# Design review: a minibinder against an Acetobacteraceae ferritin-like protein

The binder covered a mostly helical surface of its target, a ferritin-like domain-containing protein from Acetobacteraceae. Arginines and lysines made this patch largely basic, with a glutamate and several nonpolar residues, including a proline, among them.

Target sequence: MDEITKLMVEQLRDAYSAEKQALRAMPRMMKKASAQSVKDALQMHVEQTEGQVERLEKALEMLGGRPGRKVCEGMRGIIEEAQGELEEHDKGPLMDALIIAGQQRVEHYEIASYGTMVAMAKACGQKELANLLAETLAEEKQTDEKLSQLAEREVNPAALESAQQTEPANDKRGGRRSTAA

The starting design was a minibinder of 63 residues: MSDYDDTDAEFDRLLDEFRRRARERGLPGAAAISEAEFYRLAARLGGYPWTEAEFDRFLDALQ

The predicted pose of the binder on its target:
């Protein structure tokens, strides 16, 4: 196995750990979500991510490798940070916004990982491998775009409205103040 | 120990508990549930942690 193939196997093993970690985290995020649209997006992504794990297993087999016990420390840190932020909030629109933020960081980590692996597979003339991994890359990009649209159109406006209703309508810069002195 | 559980550690505990409860109910198929089957069932039930009613739905879905 040449050095580039060994590198790709290591990257696939890292991605395999990352996907498994994401799968374990999403049901916890679903339980904390309030908006049905957020729950539905996470539900669909669980199903996609299982398909992505299967593609990684196939990709590893194509290179003569197998999933290892490697832990993706990057993904671990992203998930731990997201989970910690959720612990500081009650269910509601603000938590939904934080769920999207955490999930988008997961997606962007994976976009970088799969983008690198697709480019390496192409450089090695591994066209079938590149096409297989590109399917996942496209799914991750699509999920990220869907989450951005959900945030813009529904979740962030609801979070802003919720925060304004729970905060008194006063102005810290000083609204109109009637003083003779 | 942090104020939040490691996601992997929490997952392992929940899966072990599900398998244990399935064995206690005499459901050897459910007790042998794979991680993949467990993710899918948990997501369909709205995630975890879960109530007794949610556990019943898990186990019924495997019957």
């Amino acid at each position: 196995m040449d050095e580039i193939t060994k590198l790709m196997v290591e990257q696939l093993r890292d991605a395999y750990s990352a996907e498994k970690q994401a799968l374990r985290a999403m049901p916890r995020m679903m339980k904390k979500a309030s908006a049905q649209s957020v729950k539905d997006a996470l539900q669909m992504h669980v199903e996609q991510t299982e398909g992505q794990v299967e593609r990684l297993e196939k990709a590893l087999e194509m290179l003569g490798g197998r999933p290892g016990r490697k832990v993706c420390e990057g993904m671990r840190g992203i998930i731990e940070e997201a989970q910690g932020e959720l612990e500081e909030h009650d269910k509601g629109p603000l938590m939904d916004a934080l769920i999207i933020a955490g999930q988008q960081r997961v997606e962007h980590y994976e976009i970088a990982s799969y983008g690198t692996m697709v480019a390496m597979a192409k450089a090695c003339g591994q066209k079938e491998l590149a096409n297989l991994l590109a399917e996942t890359l496209a799914e991750e990009k699509q999920t990220d775009e869907k989450l951005s649209q959900l945030a813009e159109r529904e979740v962030n406006p609801a979070a802003l409205e919720s925060a304004q209703q729970t905060e008194p309508a006063n102005d810290k810069r000083g609204g109109r103040r009637s003083t003779a002195a | 120990m942090s104020d939040y559980d490691d996601t992997d550690a929490e997952f392992d505990r929940l899966l072990d508990e599900f398998r244990r409860r399935a064995r206690e109910r005499g459901l050897p198929g459910a007790a042998a549930i794979s991680e993949a089957e467990f993710y899918r069932l948990a997501a369909r039930l709205g995630g975890y942690p879960w109530t007794e009613a949610e556990f019943d739905r898990f186990l019924d879905a495997l019957q």

All structures and effects on binding were computed predictions, not measurements. Each round made one or two replacements in the best design so far and was compared with it.

## 1. R40Q

With R40Q in place, the binder was predicted to bind far worse. Arg40, in the binder's third helix, had formed a salt bridge with target Glu50. Glutamine is shorter and neutral, so losing that charge pair was a likely cause, although the variant could not be placed reliably on the target. Arg40 stayed.

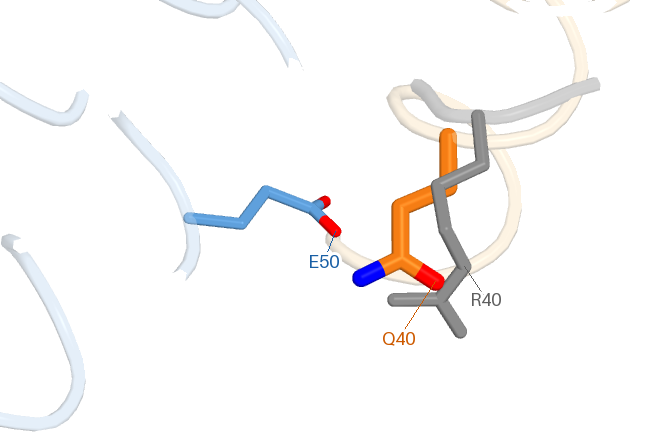
R40Q is laid onto the earlier design's pose near target Glu50, with the old side chain gray, the new one orange and the target blue. Each close-up shows one of several predicted models, with close polar atoms joined by dashes; the text follows the consensus of the predictions, so the two can differ.

## 2. A42V+Y48L

A42V+Y48L was modelled as a large impairment and was dropped. Binder Ala42, in the third helix, had rested against target Pro27. Binder Tyr48, in the following loop, had lain against target Pro27 and Arg28 and hydrogen-bonded to the backbone at Arg24 and Pro27. No dependable pose emerged, and this round could not separate the two replacements.

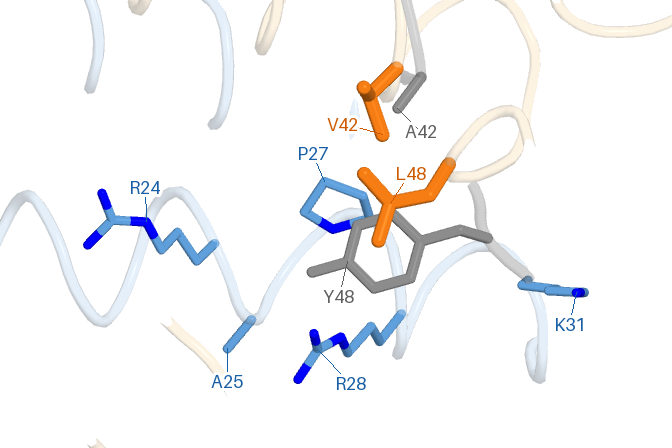
A42V+Y48L is shown with target Arg24, Ala25, Pro27, Arg28 and Lys31.

## 3. Y48E

The computed effect of Y48E on binding was strongly unfavorable, and the variant's position on the target was uncertain. A glutamate might seem suited to a basic patch, but it lacks the broad ring that had covered target Pro27 and Arg28. Shape probably mattered more than charge here, and the binder kept Tyr48.

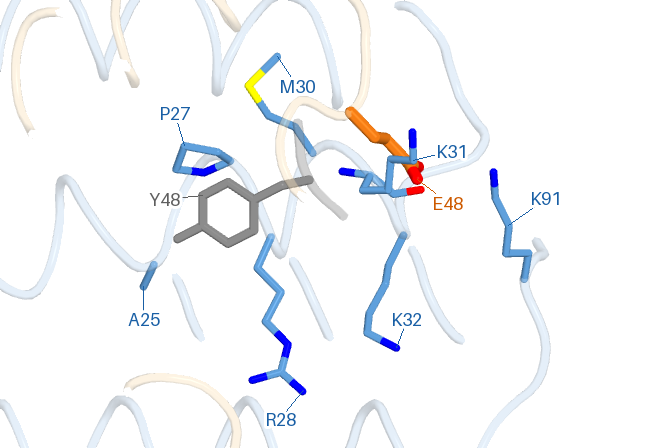
Y48E is laid onto the earlier design's pose, with target residues including Pro27, Arg28, Met30 and Lys31.

## 4. E10Q

E10Q pushed predicted binding upward. Glu10, in the binder's first helix, had leaned on target Arg28 and formed a salt bridge with it, whereas Gln10 made a hydrogen bond. Elsewhere, binder Tyr39 gave up packing against target Arg24 and gained packing and a hydrogen bond with target Glu50, while binder Glu35 lost its salt bridge to target Lys20. The benefit may have come from this wider rearrangement. E10Q was carried forward.

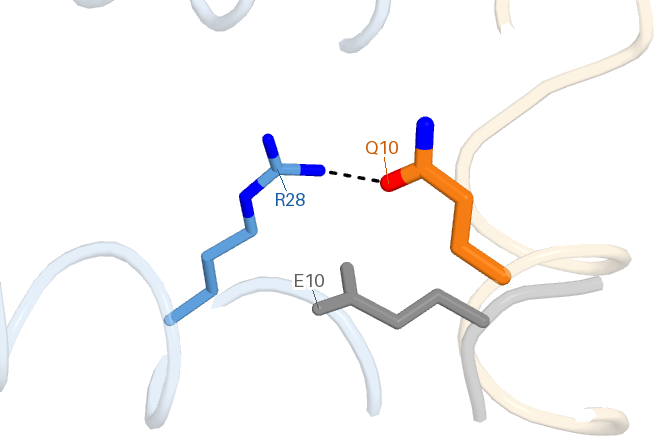
E10Q is shown beside target Arg28.

## 5. W50E

Built into the best design so far, W50E tightened modelled binding. The binder's loop residue Trp50 had only grazed target Lys31, while the new glutamate settled against it. An acidic side chain plausibly suited that lysine better than a bulky ring, though no salt bridge appeared between them. Binder Gln10 lost its hydrogen bond to target Arg28. W50E was kept alongside E10Q.

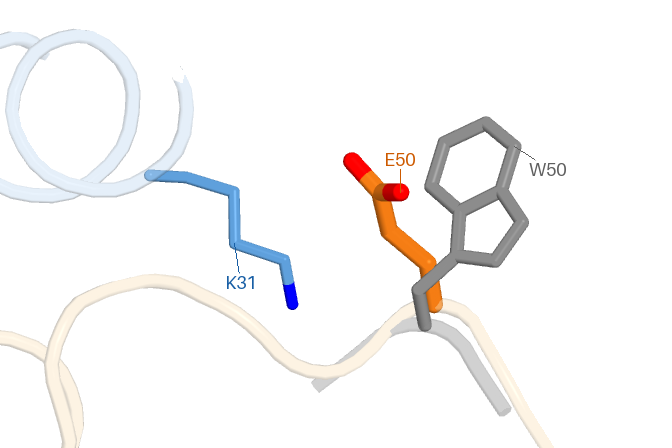
W50E is shown beside target Lys31.

## 6. Y48L

With Y48L alone, the binder was expected to bind far worse. Leucine still touched target Pro27 and Arg28, and its backbone bonded to that of Pro27, but tyrosine's hydrogen bonds to the target's Arg24 backbone and to Lys31 were gone. New contacts from binder Thr7, Asp8 and Gln10 did not compensate. Nonpolar packing alone seemed insufficient, and Tyr48 remained.

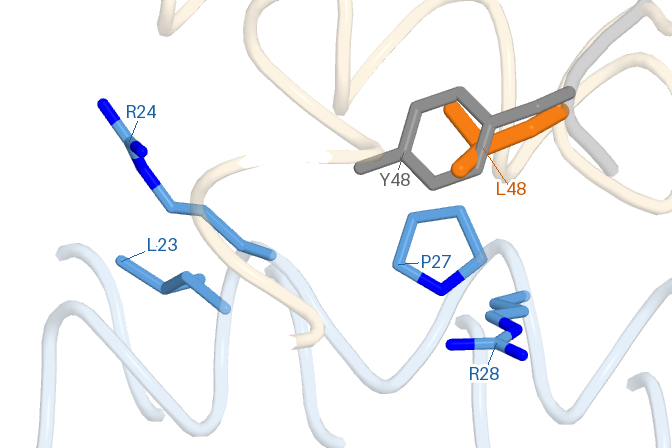
Y48L is shown with target Leu23, Arg24, Pro27 and Arg28.

## 7. D8S

D8S came out of the prediction as a probable wash. Asp8, in the loop before the binder's first helix, had formed a salt bridge with target Arg24, and serine hydrogen-bonded to the same residue. A neutral polar partner apparently served about as well as a charged one. The replacement was not carried forward.

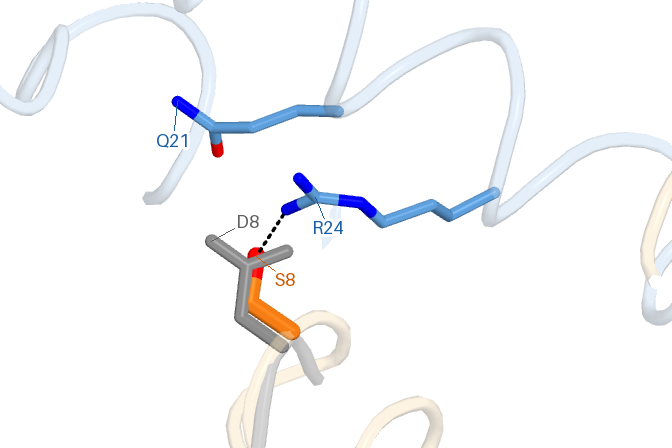
D8S is shown with target Gln21 and Arg24.

## 8. G47L

For G47L, the predicted effect on binding was highly unfavorable. The binder's loop residue Gly47 had only brushed target Pro27 and Lys31. Leucine pressed against Lys31, and the backbone of binder Tyr48 lost its hydrogen bond to that lysine. Binder Thr7 also moved from target Ile79 to Arg24 and Ala25. The loop may have needed glycine's small size or backbone freedom, and Gly47 stayed.

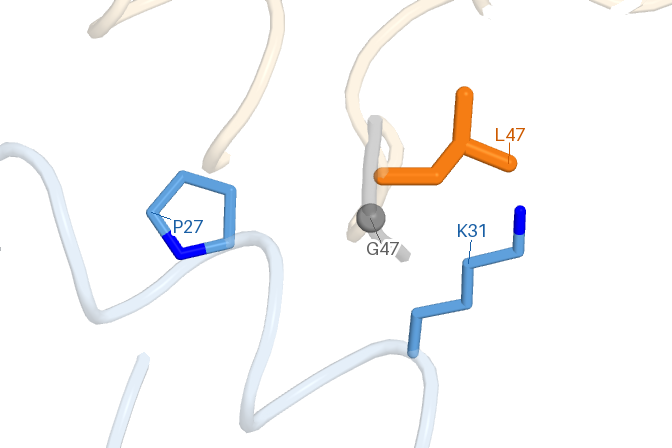
G47L is shown with target Pro27 and Lys31.

## 9. L27E+G47K

L27E+G47K drove computed binding sharply downward and left no trustworthy pose. Binder Leu27 lay in a loop without lasting target contact, while Gly47 sat at the edge of target Pro27 and Lys31. Losing glycine again fitted the previous round, and a lysine could have repelled Lys31, but a charge at binder position 27 might also have disturbed the fold. Neither replacement was kept.

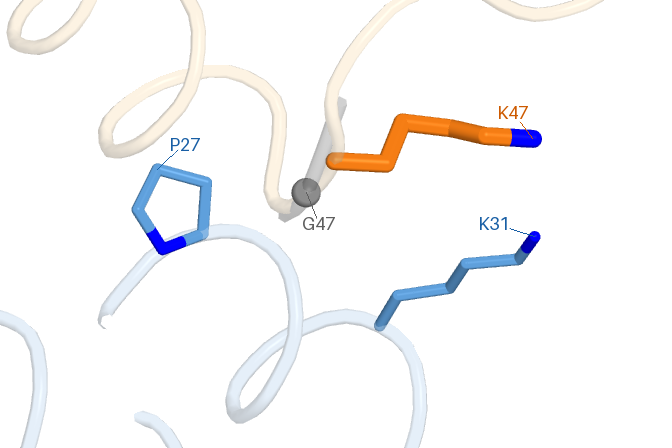
G47K is shown with target Pro27 and Lys31.

## 10. Y39R

Introduced into the best design so far, Y39R loosened predicted binding. Tyr39, in the binder's third helix, had fitted against target Leu23, Val46 and Glu50 and hydrogen-bonded to that glutamate. Arginine lay along target Leu23 and Arg24 and formed a salt bridge with target Glu50, but lost Val46. The charge pair apparently did not make up for the ring's fit, and Tyr39 was retained.

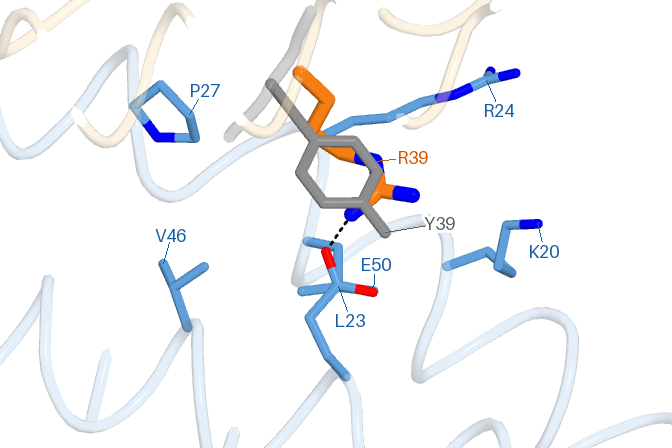
Y39R is shown with target Lys20, Leu23, Arg24, Pro27, Val46 and Glu50.

## 11. M1R

With M1R in place, the binder was modelled as binding about the same. Neither methionine nor arginine at its amino terminus made a persistent contact with the target, which probably explained the indifference. Met1 stayed.

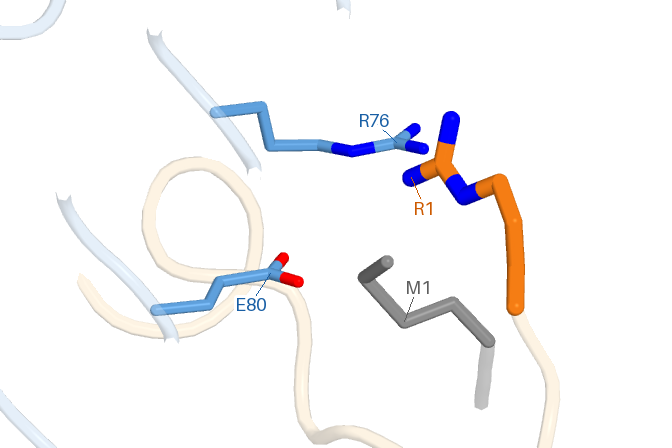
M1R is shown with target Arg76 and Glu80.

## 12. L27I+A43L

L27I+A43L amounted to a predicted wash. The binder's loop position 27 had no stable target contact with either side chain. In the third helix, Ala43 had touched target Val46, and leucine extended this to Met26, Pro27 and Met30. The backbone of binder Thr7 also gained a hydrogen bond to target Arg28. The larger side chain seemed to fit, but the pair brought no net benefit and was set aside.

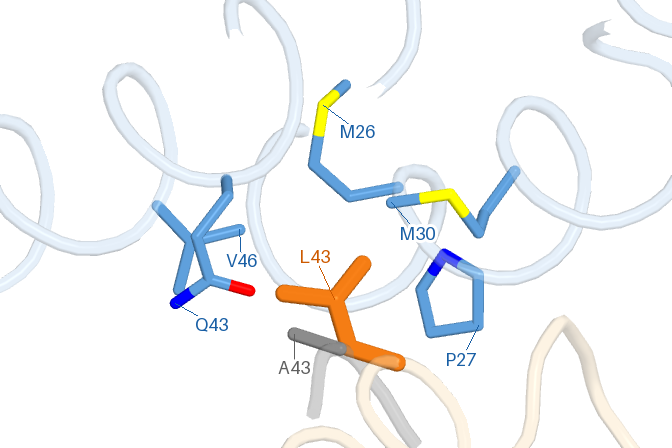
A43L is shown with target Met26, Pro27, Met30, Gln43 and Val46.

## 13. A36L

The modelled effect of A36L on binding was severely unfavorable. Ala36, in the binder's third helix, had scarcely reached target Glu50. Leucine packed against that glutamate, while binder Tyr39 lost its own packing there and engaged target Arg24. Binder Thr7 also left target Ile79. The added bulk may have crowded Tyr39 out of a better position, and Ala36 was kept.

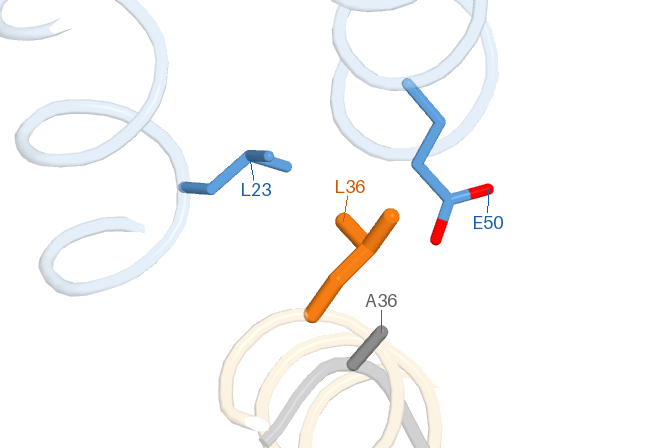
A36L is shown with target Leu23 and Glu50.

## 14. Q10E+E52P

Q10E+E52P moved predicted binding upward. Restored in the binder's first helix, Glu10 only skimmed target Arg28, much as Gln10 had. Position 52, in the fourth helix, held no steady target contact before or after. Binder Asp8 switched its salt bridge from target Arg24 to Arg28, binder Asp6 met target Val71, and binder Thr7 left target Ile79. Proline may have steadied the start of its helix, or glutamate may have suited the basic surface, but neither was isolated in this background. Both were carried forward.

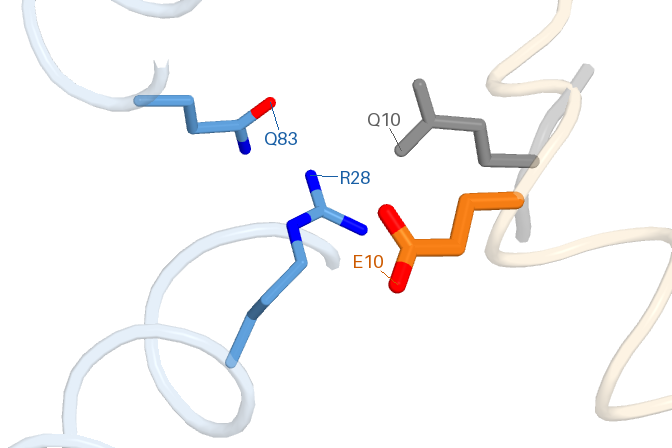
Q10E is shown with target Arg28 and Gln83.

## 15. Y48L

Placed in the updated best design so far, Y48L greatly loosened computed binding. Leucine again kept contact with target Pro27 and Arg28 and made a backbone hydrogen bond to Pro27. It lost the packing against target Arg24 and the hydrogen bonds to that residue's backbone and to Lys31. Added packing by binder Glu10 and Glu35 did not offset this, and Tyr48 stayed.

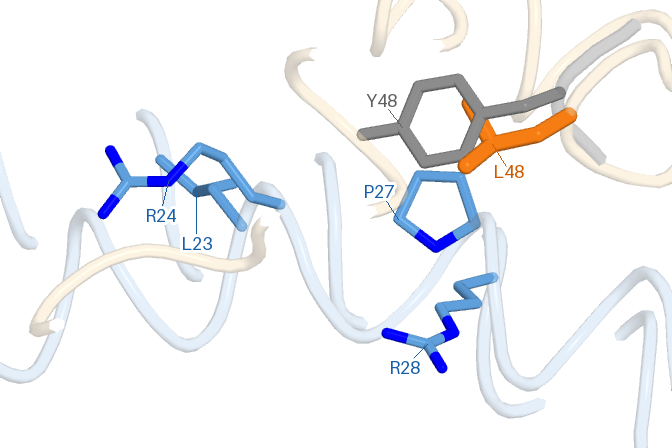
Y48L is shown with target Leu23, Arg24, Pro27 and Arg28.

## The final design and what the target favored

The best design overall came from round 14 and was predicted to bind far better than the start. Because position 10 had returned to glutamate, it differed from the start only by W50E+E52P.

Final sequence: MSDYDDTDAEFDRLLDEFRRRARERGLPGAAAISEAEFYRLAARLGGYPETPAEFDRFLDALQ

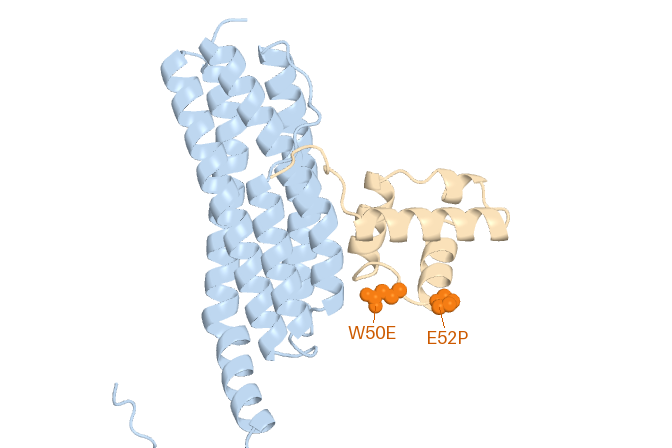
The final complex is shown with the target pale blue, the binder pale orange and the side chains that differ from the start as orange spheres.

The predictions most consistently favored tyrosine at binder position 48, where it lay across target Arg24, Pro27 and Arg28 and hydrogen-bonded to the Arg24 backbone. They also favored binder Tyr39 against target Leu23 and Glu50, with binder Arg40 supplying a positive partner for that glutamate. Binder Phe11, Ala42 and Ala43 added nonpolar contacts with target Arg24, Pro27 and Val46, respectively, though none was varied alone.

Around this core, acidic side chains met the target's basic residues. Binder Asp8 paired with target Arg28, binder Glu35 with target Arg24, and binder Glu54 with target Lys31, although serine had been tolerated at position 8. Beside Lys31, glutamate was preferred to tryptophan at binder position 50.

The predictions argued against leucine or glutamate at binder position 48, glutamine at 40 and arginine at 39. They also favored keeping binder Gly47 and Ala36 small, since leucine at either position gained a contact while a nearby tyrosine lost one, and modelled binding fell sharply.